# Shaping an antibody against adenovirus E4 ORF4

Our target is the Early 4 ORF4 protein of human adenovirus C serotype 2.

Target sequence: MVLPALPAPPVCDSQNECVGWLGVAYSAVVDVIRAAAHEGVYIEPEARGRLDALREWIYYNYYTERAKRRDRRRRSVCHARTWFCFRKYDYVRRSIWHDTTTNTISVVSAHSVQ

Starting antibody Fv: VH: EVQLVESGAEVKKPGSSVKVSCKASGGTSNNYFLSWVRQAPGQGLEWMGRIFSYFGITRYAQKFQGRVTITADESTSTAYMELSSLRSEDTAVYYCARIRFTEEGPATDYWGQGTTVTVSS VL: QSALTQPASVSGSLGQSVTISCTGTSSDVGDYDFVSWYQQHPGKAPNLMIYDTNRFPGVSNRFSGSKSGNTASLTISGLQAEDEADYYCSSFDDNDEEVFGGGTKLTVL

Modelled complex:
Amino acid sequence: MVLPALPAPPVCDSQNECVGWLGVAYSAVVDVIRAAAHEGVYIEPEARGRLDALREWIYYNYYTERAKRRDRRRRSVCHARTWFCFRKYDYVRRSIWHDTTTNTISVVSAHSVQ
Amino acid sequence: EVQLVESGAEVKKPGSSVKVSCKASGGTSNNYFLSWVRQAPGQGLEWMGRIFSYFGITRYAQKFQGRVTITADESTSTAYMELSSLRSEDTAVYYCARIRFTEEGPATDYWGQGTTVTVSS
Amino acid sequence: QSALTQPASVSGSLGQSVTISCTGTSSDVGDYDFVSWYQQHPGKAPNLMIYDTNRFPGVSNRFSGSKSGNTASLTISGLQAEDEADYYCSSFDDNDEEVFGGGTKLTVL
């Protein structure tokens, strides 16, 4: 049983392209949650919280940046705010792990050792 | 059903600060976006700021930049709005409200009961 | 600097229809496709009626939202006494700040 993975943050060179990738990131988060539900994969509460927060945070940024169509079209570089959103996405992406032995999505526990 | 319960009415002197709380209960864990909106007597609605509580990310209305601080405590499902350097024109009802961003557009669907703040000398 | 303009008041007779407009003051507001509508009775918190062009669950089908160009409209058909209230539109400006219109007082004659 294979769940869809969260793709790595894209490399994009314009605001319009970067905003398009926010849409892709949103869809990927939704797909993980949906596929886990369909396949009976247990998502531990902390991991579920991260995915739910990320879904809403990405959609907020996608929605508001998409609405700035005139501003998006004029920029030749990705806006710093859009890069910040990708950093939050990548943080969550790297912090969760699908343990196929227990069929569970959980937070990577390496952060608790120091 | 989501409920947003705000702290009680306050009477303040000019130059002081007020901190209003907003506790979310019931419903889902999707109370991540909380906006603060105020309404002076006989006046319209005025947005003050918003927090995305999970990441602690805030946005303040330019008018209130430097006077307003919005925070949240995820462990208690409570957000706070503090307004400093109070003046008589800050007399208003202060609302917290949940905003949801969905594919159908933004929706501010649940509002607190409002906190009356009176600033008088 | 974007703002949302509403008429200060509108009136209509019982059973008639009224339309409340909400117009952006610049082309930057026209780049945002979403406007929400709130009803507020005296002494009460606002209630969401319309988000974009969709009715919030439980809102009567007498209420409808539409948009064209720089203007969003709230239409209330079959006016009833309980429709007498203040109505606000809201959107986001180009600085991601939430903006409310000045409000419209609806009087039912």

Every structure and binding effect you meet here is computed, not measured.

## The light chain's third loop

In our computational screen, serine in place of LC Asp94 is predicted to strengthen binding. LC and HC mark the antibody's light and heavy chains, each numbered sequentially, and unmarked residues belong to the target.

The starting antibody has no reliable placement, whereas this mutant makes a backbone hydrogen bond from LC Ser94 to Lys68. With no earlier contacts to compare, we can't say why serine helps. It becomes the running best.

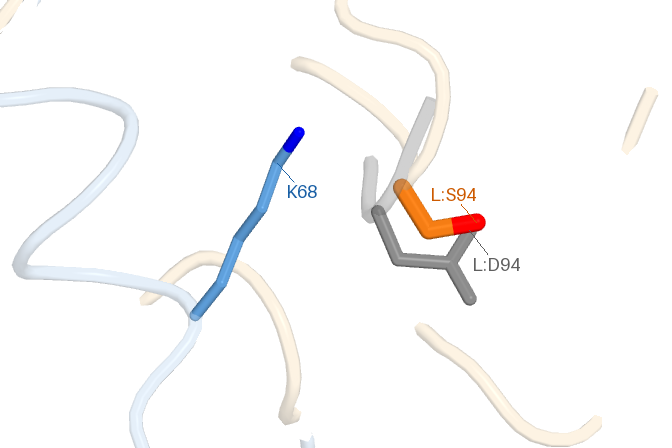
Serine (orange) in place of LC Asp94 (gray), with the target's Lys68 (blue). In every panel, a dashed line is a polar contact in that particular model; the discussion ignores those that don't recur across predictions.

## The aromatic patch and surrounding loops

Consider glutamate in place of HC Tyr54 with valine in place of LC Phe34, which greatly worsens predicted binding. The tyrosine lies against Gly49, Arg50 and Ala53, while the phenylalanine only grazes Ala67. The mutant cannot be placed reliably. Small helical residues leave a surface a ring can cover, so glutamate may fit poorly, though either mutation could be responsible.

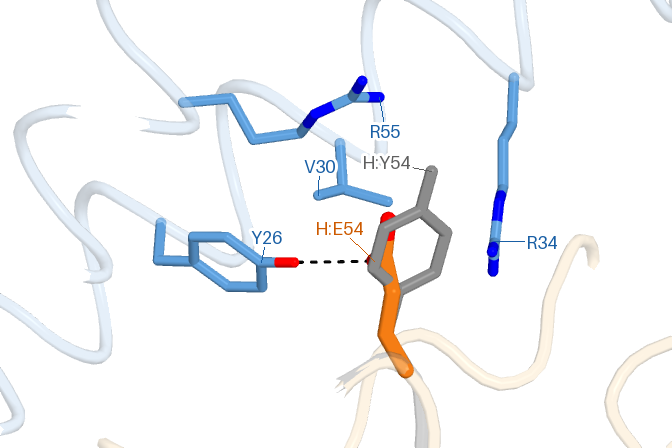
Glutamate in place of HC Tyr54, with the old binder overlaid on the new pose and the target's Tyr26, Val30, Arg34 and Arg55 drawn.

With asparagine in place of HC Phe33, modelled engagement of the target wanes. The phenylalanine rests against Glu56, Trp57 and Tyr60, and without it no convincing pose emerges. A small polar amide probably cannot replace a ring among those aromatic neighbours.

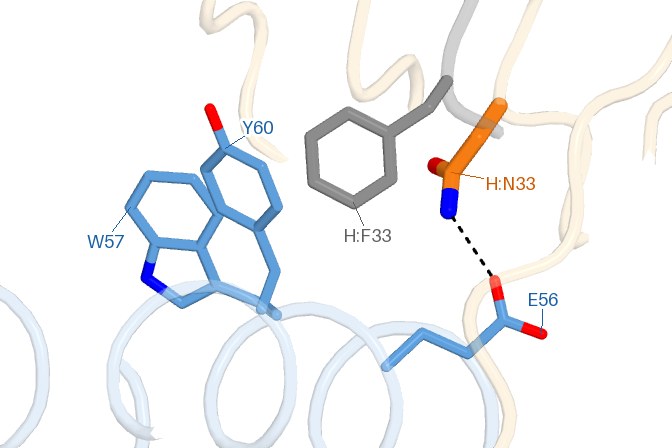
Asparagine in place of HC Phe33, with the target's Glu56, Trp57 and Tyr60.

Now take tyrosine in place of HC Ser29, asparagine in place of HC Tyr54, aspartate in place of HC Glu104 and leucine in place of LC Asp96. Bottom line: much poorer predicted binding, and an uncertain pose.

HC Ser29 and HC Glu104 have no stable contacts to lose. But we remove the ring covering Gly49, Arg50 and Ala53, along with the carboxylate that pairs with Lys68 and Arg81 despite nearby Glu65. Either loss might matter.

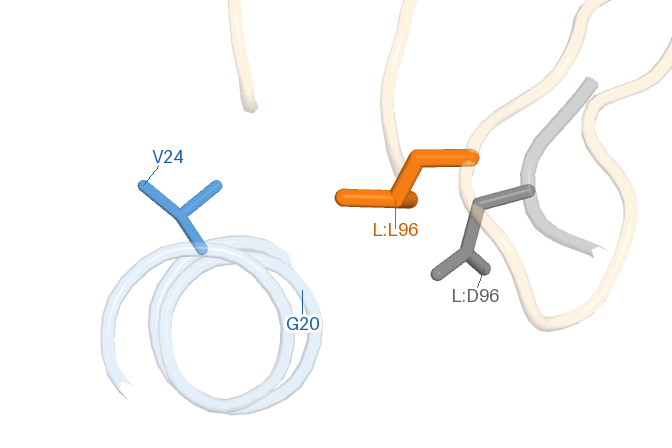
Leucine in place of LC Asp96, with the old binder overlaid on the new pose and the target's Gly20 and Val24 drawn.

Our next mutant has asparagine in place of HC Tyr32, tyrosine in place of both HC Phe52 and HC Thr102, and tryptophan in place of HC Glu103. Our screen predicts far weaker binding.

In the running best, both original rings touch Ala53, HC Phe52 also meets Trp57, and HC Thr102 and HC Glu103 make backbone hydrogen bonds to Tyr59. The mutant finds no dependable pose. Added bulk may disrupt the fit, but we cannot single out a cause.

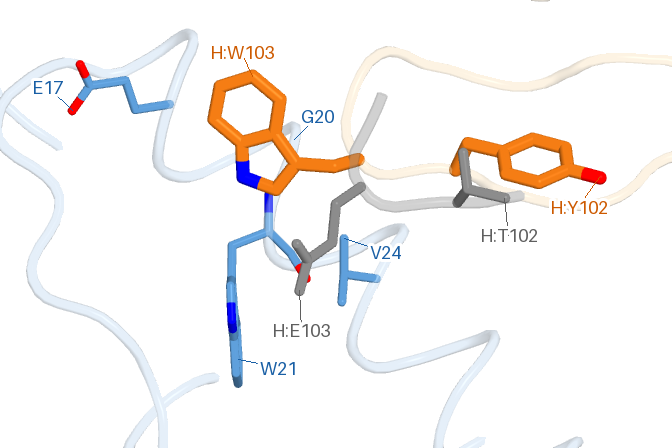
Tryptophan in place of HC Glu103 and tyrosine in place of HC Thr102, with the old binder overlaid on the new pose beside the target's Glu17, Gly20, Trp21 and Val24.

Consider alanine in place of HC Asn31 with tyrosine in place of HC Phe55, which greatly improves predicted binding. Where asparagine has no lasting contact, alanine settles against Asp52 and Ala53. The tyrosine keeps phenylalanine's contacts with Trp57 and Lys88 and adds Ala53, which HC Tyr32 releases.

A compact methyl group and a slightly longer aromatic side chain may together fit this helix more closely. We carry both mutations forward.

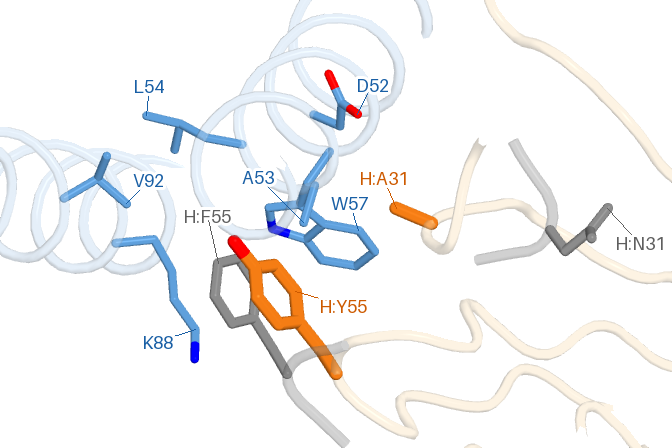
Tyrosine in place of HC Phe55 and alanine in place of HC Asn31, with target residues including Asp52, Ala53, Trp57 and Lys88.

## Around the heavy chain's third loop

With glutamine in place of HC Ile99 and alanine in place of LC Phe56, predicted engagement persists about unchanged. Neither original residue touches the target consistently, and of the replacements only glutamine brushes it, at Glu56. The heavy loop trades backbone hydrogen bonds to Tyr59 for others to Glu56 and Tyr26, perhaps an even exchange. We keep the running best.

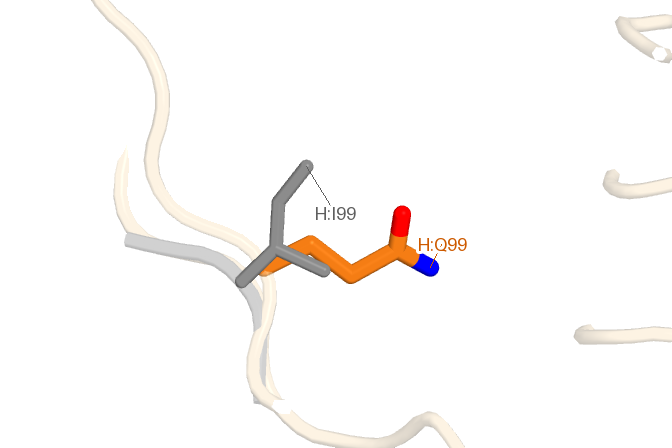
Glutamine in place of HC Ile99, with no target residue near enough to draw.

Bottom line on phenylalanine in place of HC Tyr55 with valine in place of HC Pro106: much poorer predicted binding. We strip the hydroxyl from the ring beside Ala53, Trp57 and Lys88, and replace a proline that leans on Tyr63. The pose becomes unreliable, and this pair alone cannot apportion the cost.

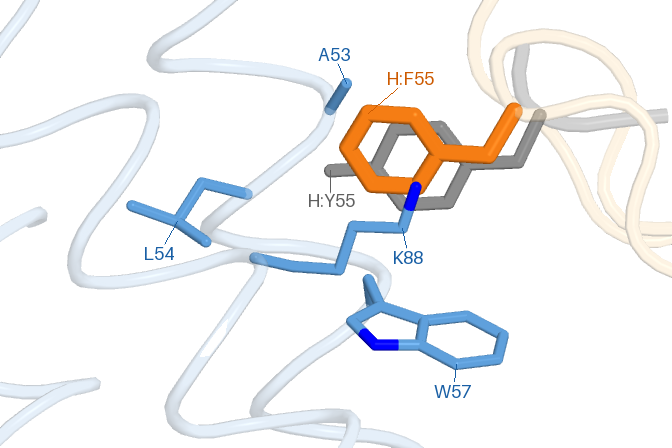
Phenylalanine in place of HC Tyr55, with the target's Ala53, Leu54, Trp57 and Lys88.

In our screen, serine in place of HC Thr102 with threonine in place of LC Asp93 is predicted to leave binding essentially unchanged. Serine preserves the backbone hydrogen bond to Tyr59, suggesting that threonine's methyl group is dispensable there. LC Thr93 just reaches Lys68, where aspartate has no regular partner. Neither mutation is adopted here.

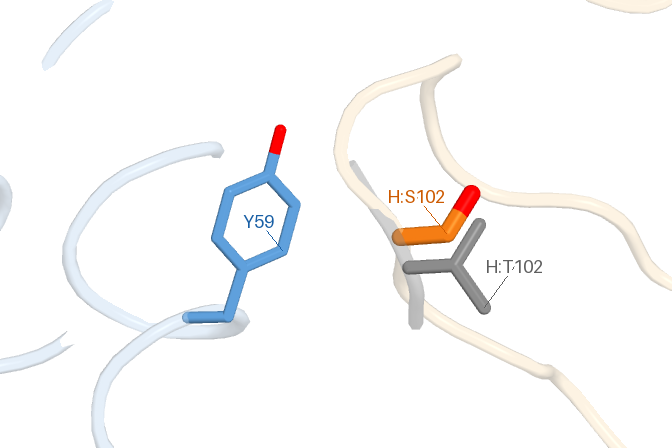
Serine in place of HC Thr102, with the target's Tyr59.

Consider glutamine in place of HC Ile99, serine in place of HC Thr102, isoleucine in place of LC Val29 and leucine in place of LC Phe92, which together improve predicted binding.

The glutamine and isoleucine make no sustained contact, and serine keeps the bond to Tyr59. Leucine, unlike the ring it replaces, nestles against Tyr63, while LC Asp96 gains Thr64 and HC Phe33 gains Glu56. The smaller leucine may let the surfaces settle together, but credit belongs to the set, and all four enter the running best.

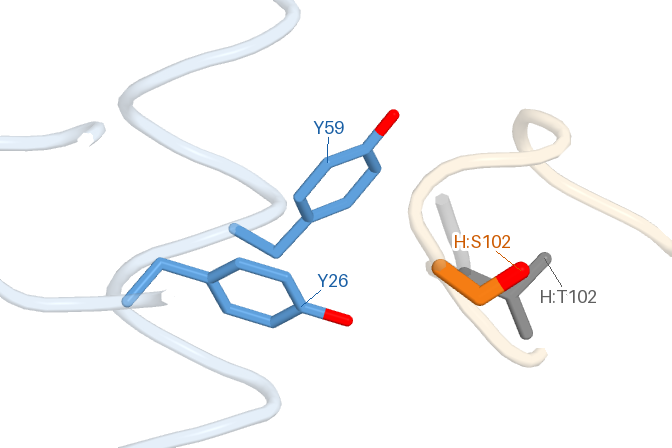
Serine in place of HC Thr102, with the target's Tyr26 and Tyr59.

## The target's basic patch

Now we put tyrosine in place of HC Phe101, isoleucine in place of LC Tyr32, glutamine in place of LC Ser94 and serine in place of LC Asp96. Modelled engagement wanes sharply.

HC Tyr101 retains Glu56 and Tyr60 and adds Tyr59, while LC Gln94 only skims the target. LC Ile32 loses the contact with Ala67, and LC Ser96 gives up the salt bridges to Lys68 and Arg81. That lost charge pairing is a plausible cause, though it isn't isolated here.

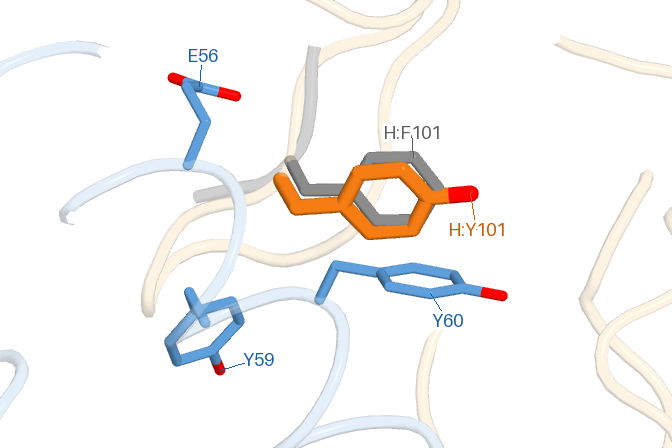
Tyrosine in place of HC Phe101, with the target's Glu56, Tyr59 and Tyr60.

Bottom line on leucine in place of LC Asp96 alone: much poorer predicted binding. Leucine still touches Thr64, Lys68 and Arg81, but cannot form aspartate's salt bridges, and heavy-chain packing against Asp52, Glu56 and Tyr59 also slips. Filling this space is apparently not enough, since the lysine and arginine seem to need an opposite charge.

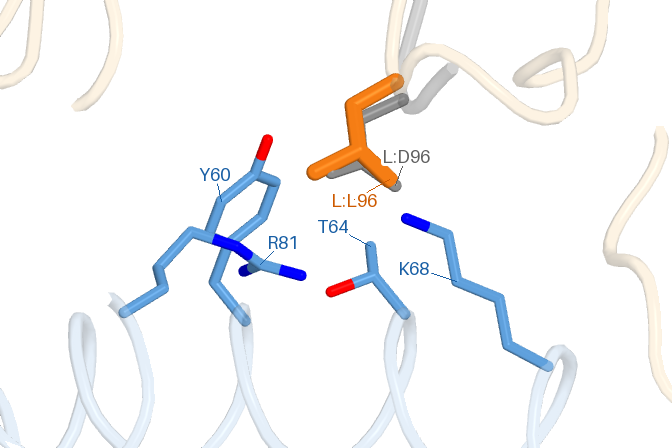
Leucine in place of LC Asp96, with the target's Tyr60, Thr64, Lys68 and Arg81.

## Along the target's central helix

In our screen, phenylalanine in place of HC Tyr55, by itself, is predicted to weaken binding. The ring keeps Trp57 and Lys88 but exchanges Ala53 for Val92. Nearby, HC Phe33 loses Trp57 and HC Tyr54 loses Gly49. The hydroxyl may help seat this aromatic cluster, although we see no hydrogen bond from it.

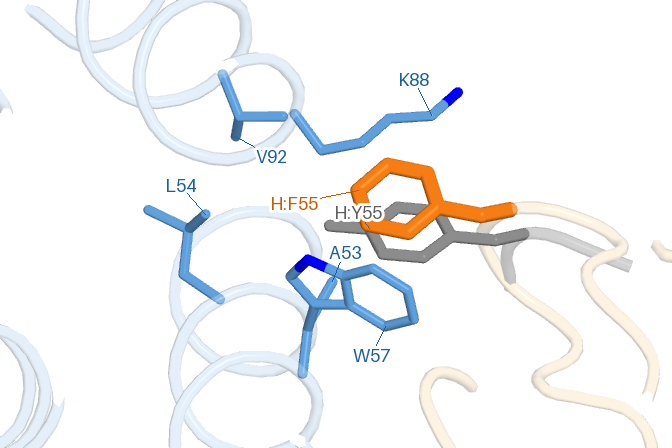
Phenylalanine in place of HC Tyr55, with the target's Ala53, Leu54, Trp57, Lys88 and Val92.

Consider leucine in place of HC Ile57, which worsens predicted binding. Both isomers sit against Trp57 and Phe84, so local contacts don't explain it. Elsewhere, the light chain gains backbone hydrogen bonds to Arg69 and Arg70, while some packing on Asp52, Glu56 and Tyr63 disappears. Perhaps the different branching tilts the antibody.

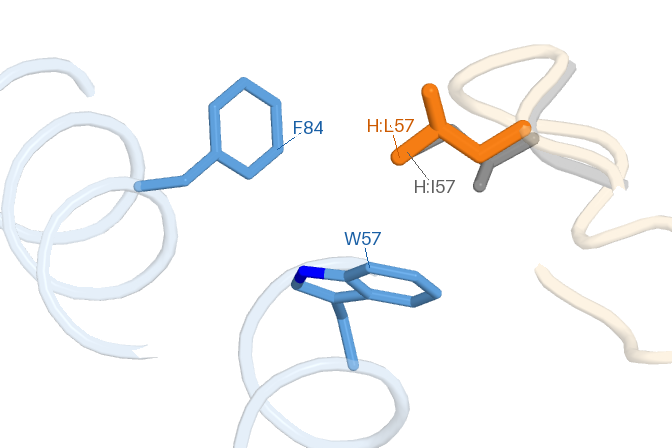
Leucine in place of HC Ile57, with the target's Trp57 and Phe84.

With isoleucine in place of HC Pro106 and alanine in place of LC Phe56, predicted engagement intensifies slightly. Neither new residue holds a contact, proline's packing against Tyr63 is gone, and LC Tyr32 leaves Ala67. The contacts offer no reason for this small gain, but both mutations join the running best.

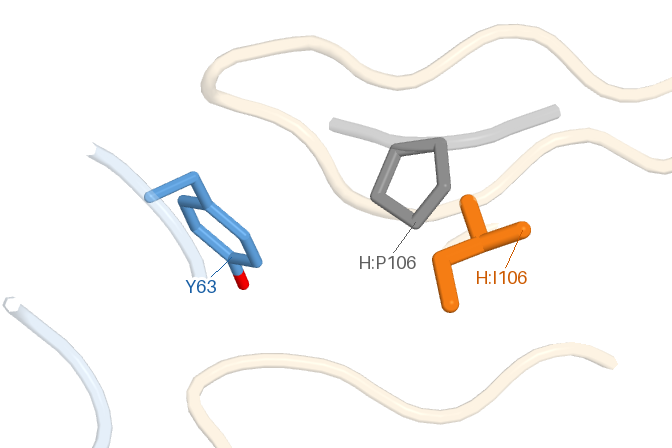
Isoleucine in place of HC Pro106, with the target's Tyr63.

Bottom line on isoleucine in place of HC Tyr54 with tyrosine in place of LC Leu92: much poorer predicted binding, with no trustworthy pose. We lose the flat ring over Gly49 and Ala53, and add bulk where leucine now just grazes Thor64. Either could spoil the fit.

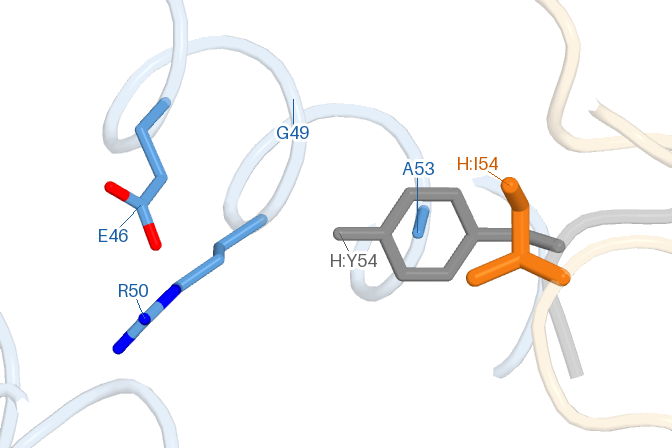
Isoleucine in place of HC Tyr54, with the target's Glu46, Gly49, Arg50 and Ala53.

## The whole interface

Our overall best carries HC Ala31, HC Tyr55, HC Gln99, HC Ser102 and HC Ile106, with LC Ile29, LC Ala56, LC Leu92 and LC Ser94. It is predicted to bind far better than the start, with moderate confidence in its interface.

Final design: VH: EVQLVESGAEVKKPGSSVKVSCKASGGTSNAYFLSWVRQAPGQGLEWMGRIFSYYGITRYAQKFQGRVTITADESTSTAYMELSSLRSEDTAVYYCARQRFSEEGIATDYWGQGTTVTVSS VL: QSALTQPASVSGSLGQSVTISCTGTSSDIGDYDFVSWYQQHPGKAPNLMIYDTNRAPGVSNRFSGSKSGNTASLTISGLQAEDEADYYCSSLDSNDEEVFGGGTKLTVL

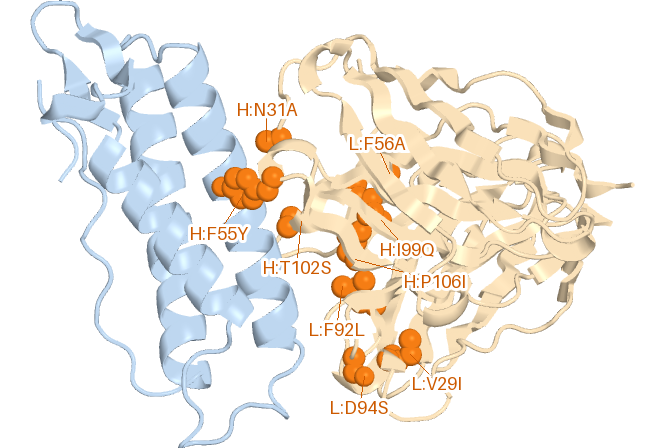
The final complex, with the target pale blue, the antibody pale orange and side chains that differ from the start as orange spheres.

So what does this target want? The predictions favor aromatic rings along its helix from Gly49 to Tyr60, supplied by HC positions 33, 52, 54, 55 and 101. They prefer tyrosine to phenylalanine at HC 55, and isoleucine to leucine at HC 57. They also favor aspartate at LC 96, facing Lys68 and Arg81, and serine over aspartate at LC 94.

Serine or threonine at HC 102 preserves the backbone bond to Tyr59. Alanine at HC 31 and leucine at LC 92 have support only in combination with other mutations.

The predictions argue against neutralizing LC Asp96 or trading HC Phe33 for a small polar residue. Be wary, too, of replacing HC Tyr54: every mutant that does so is predicted to bind far worse, though each carries other mutations as well.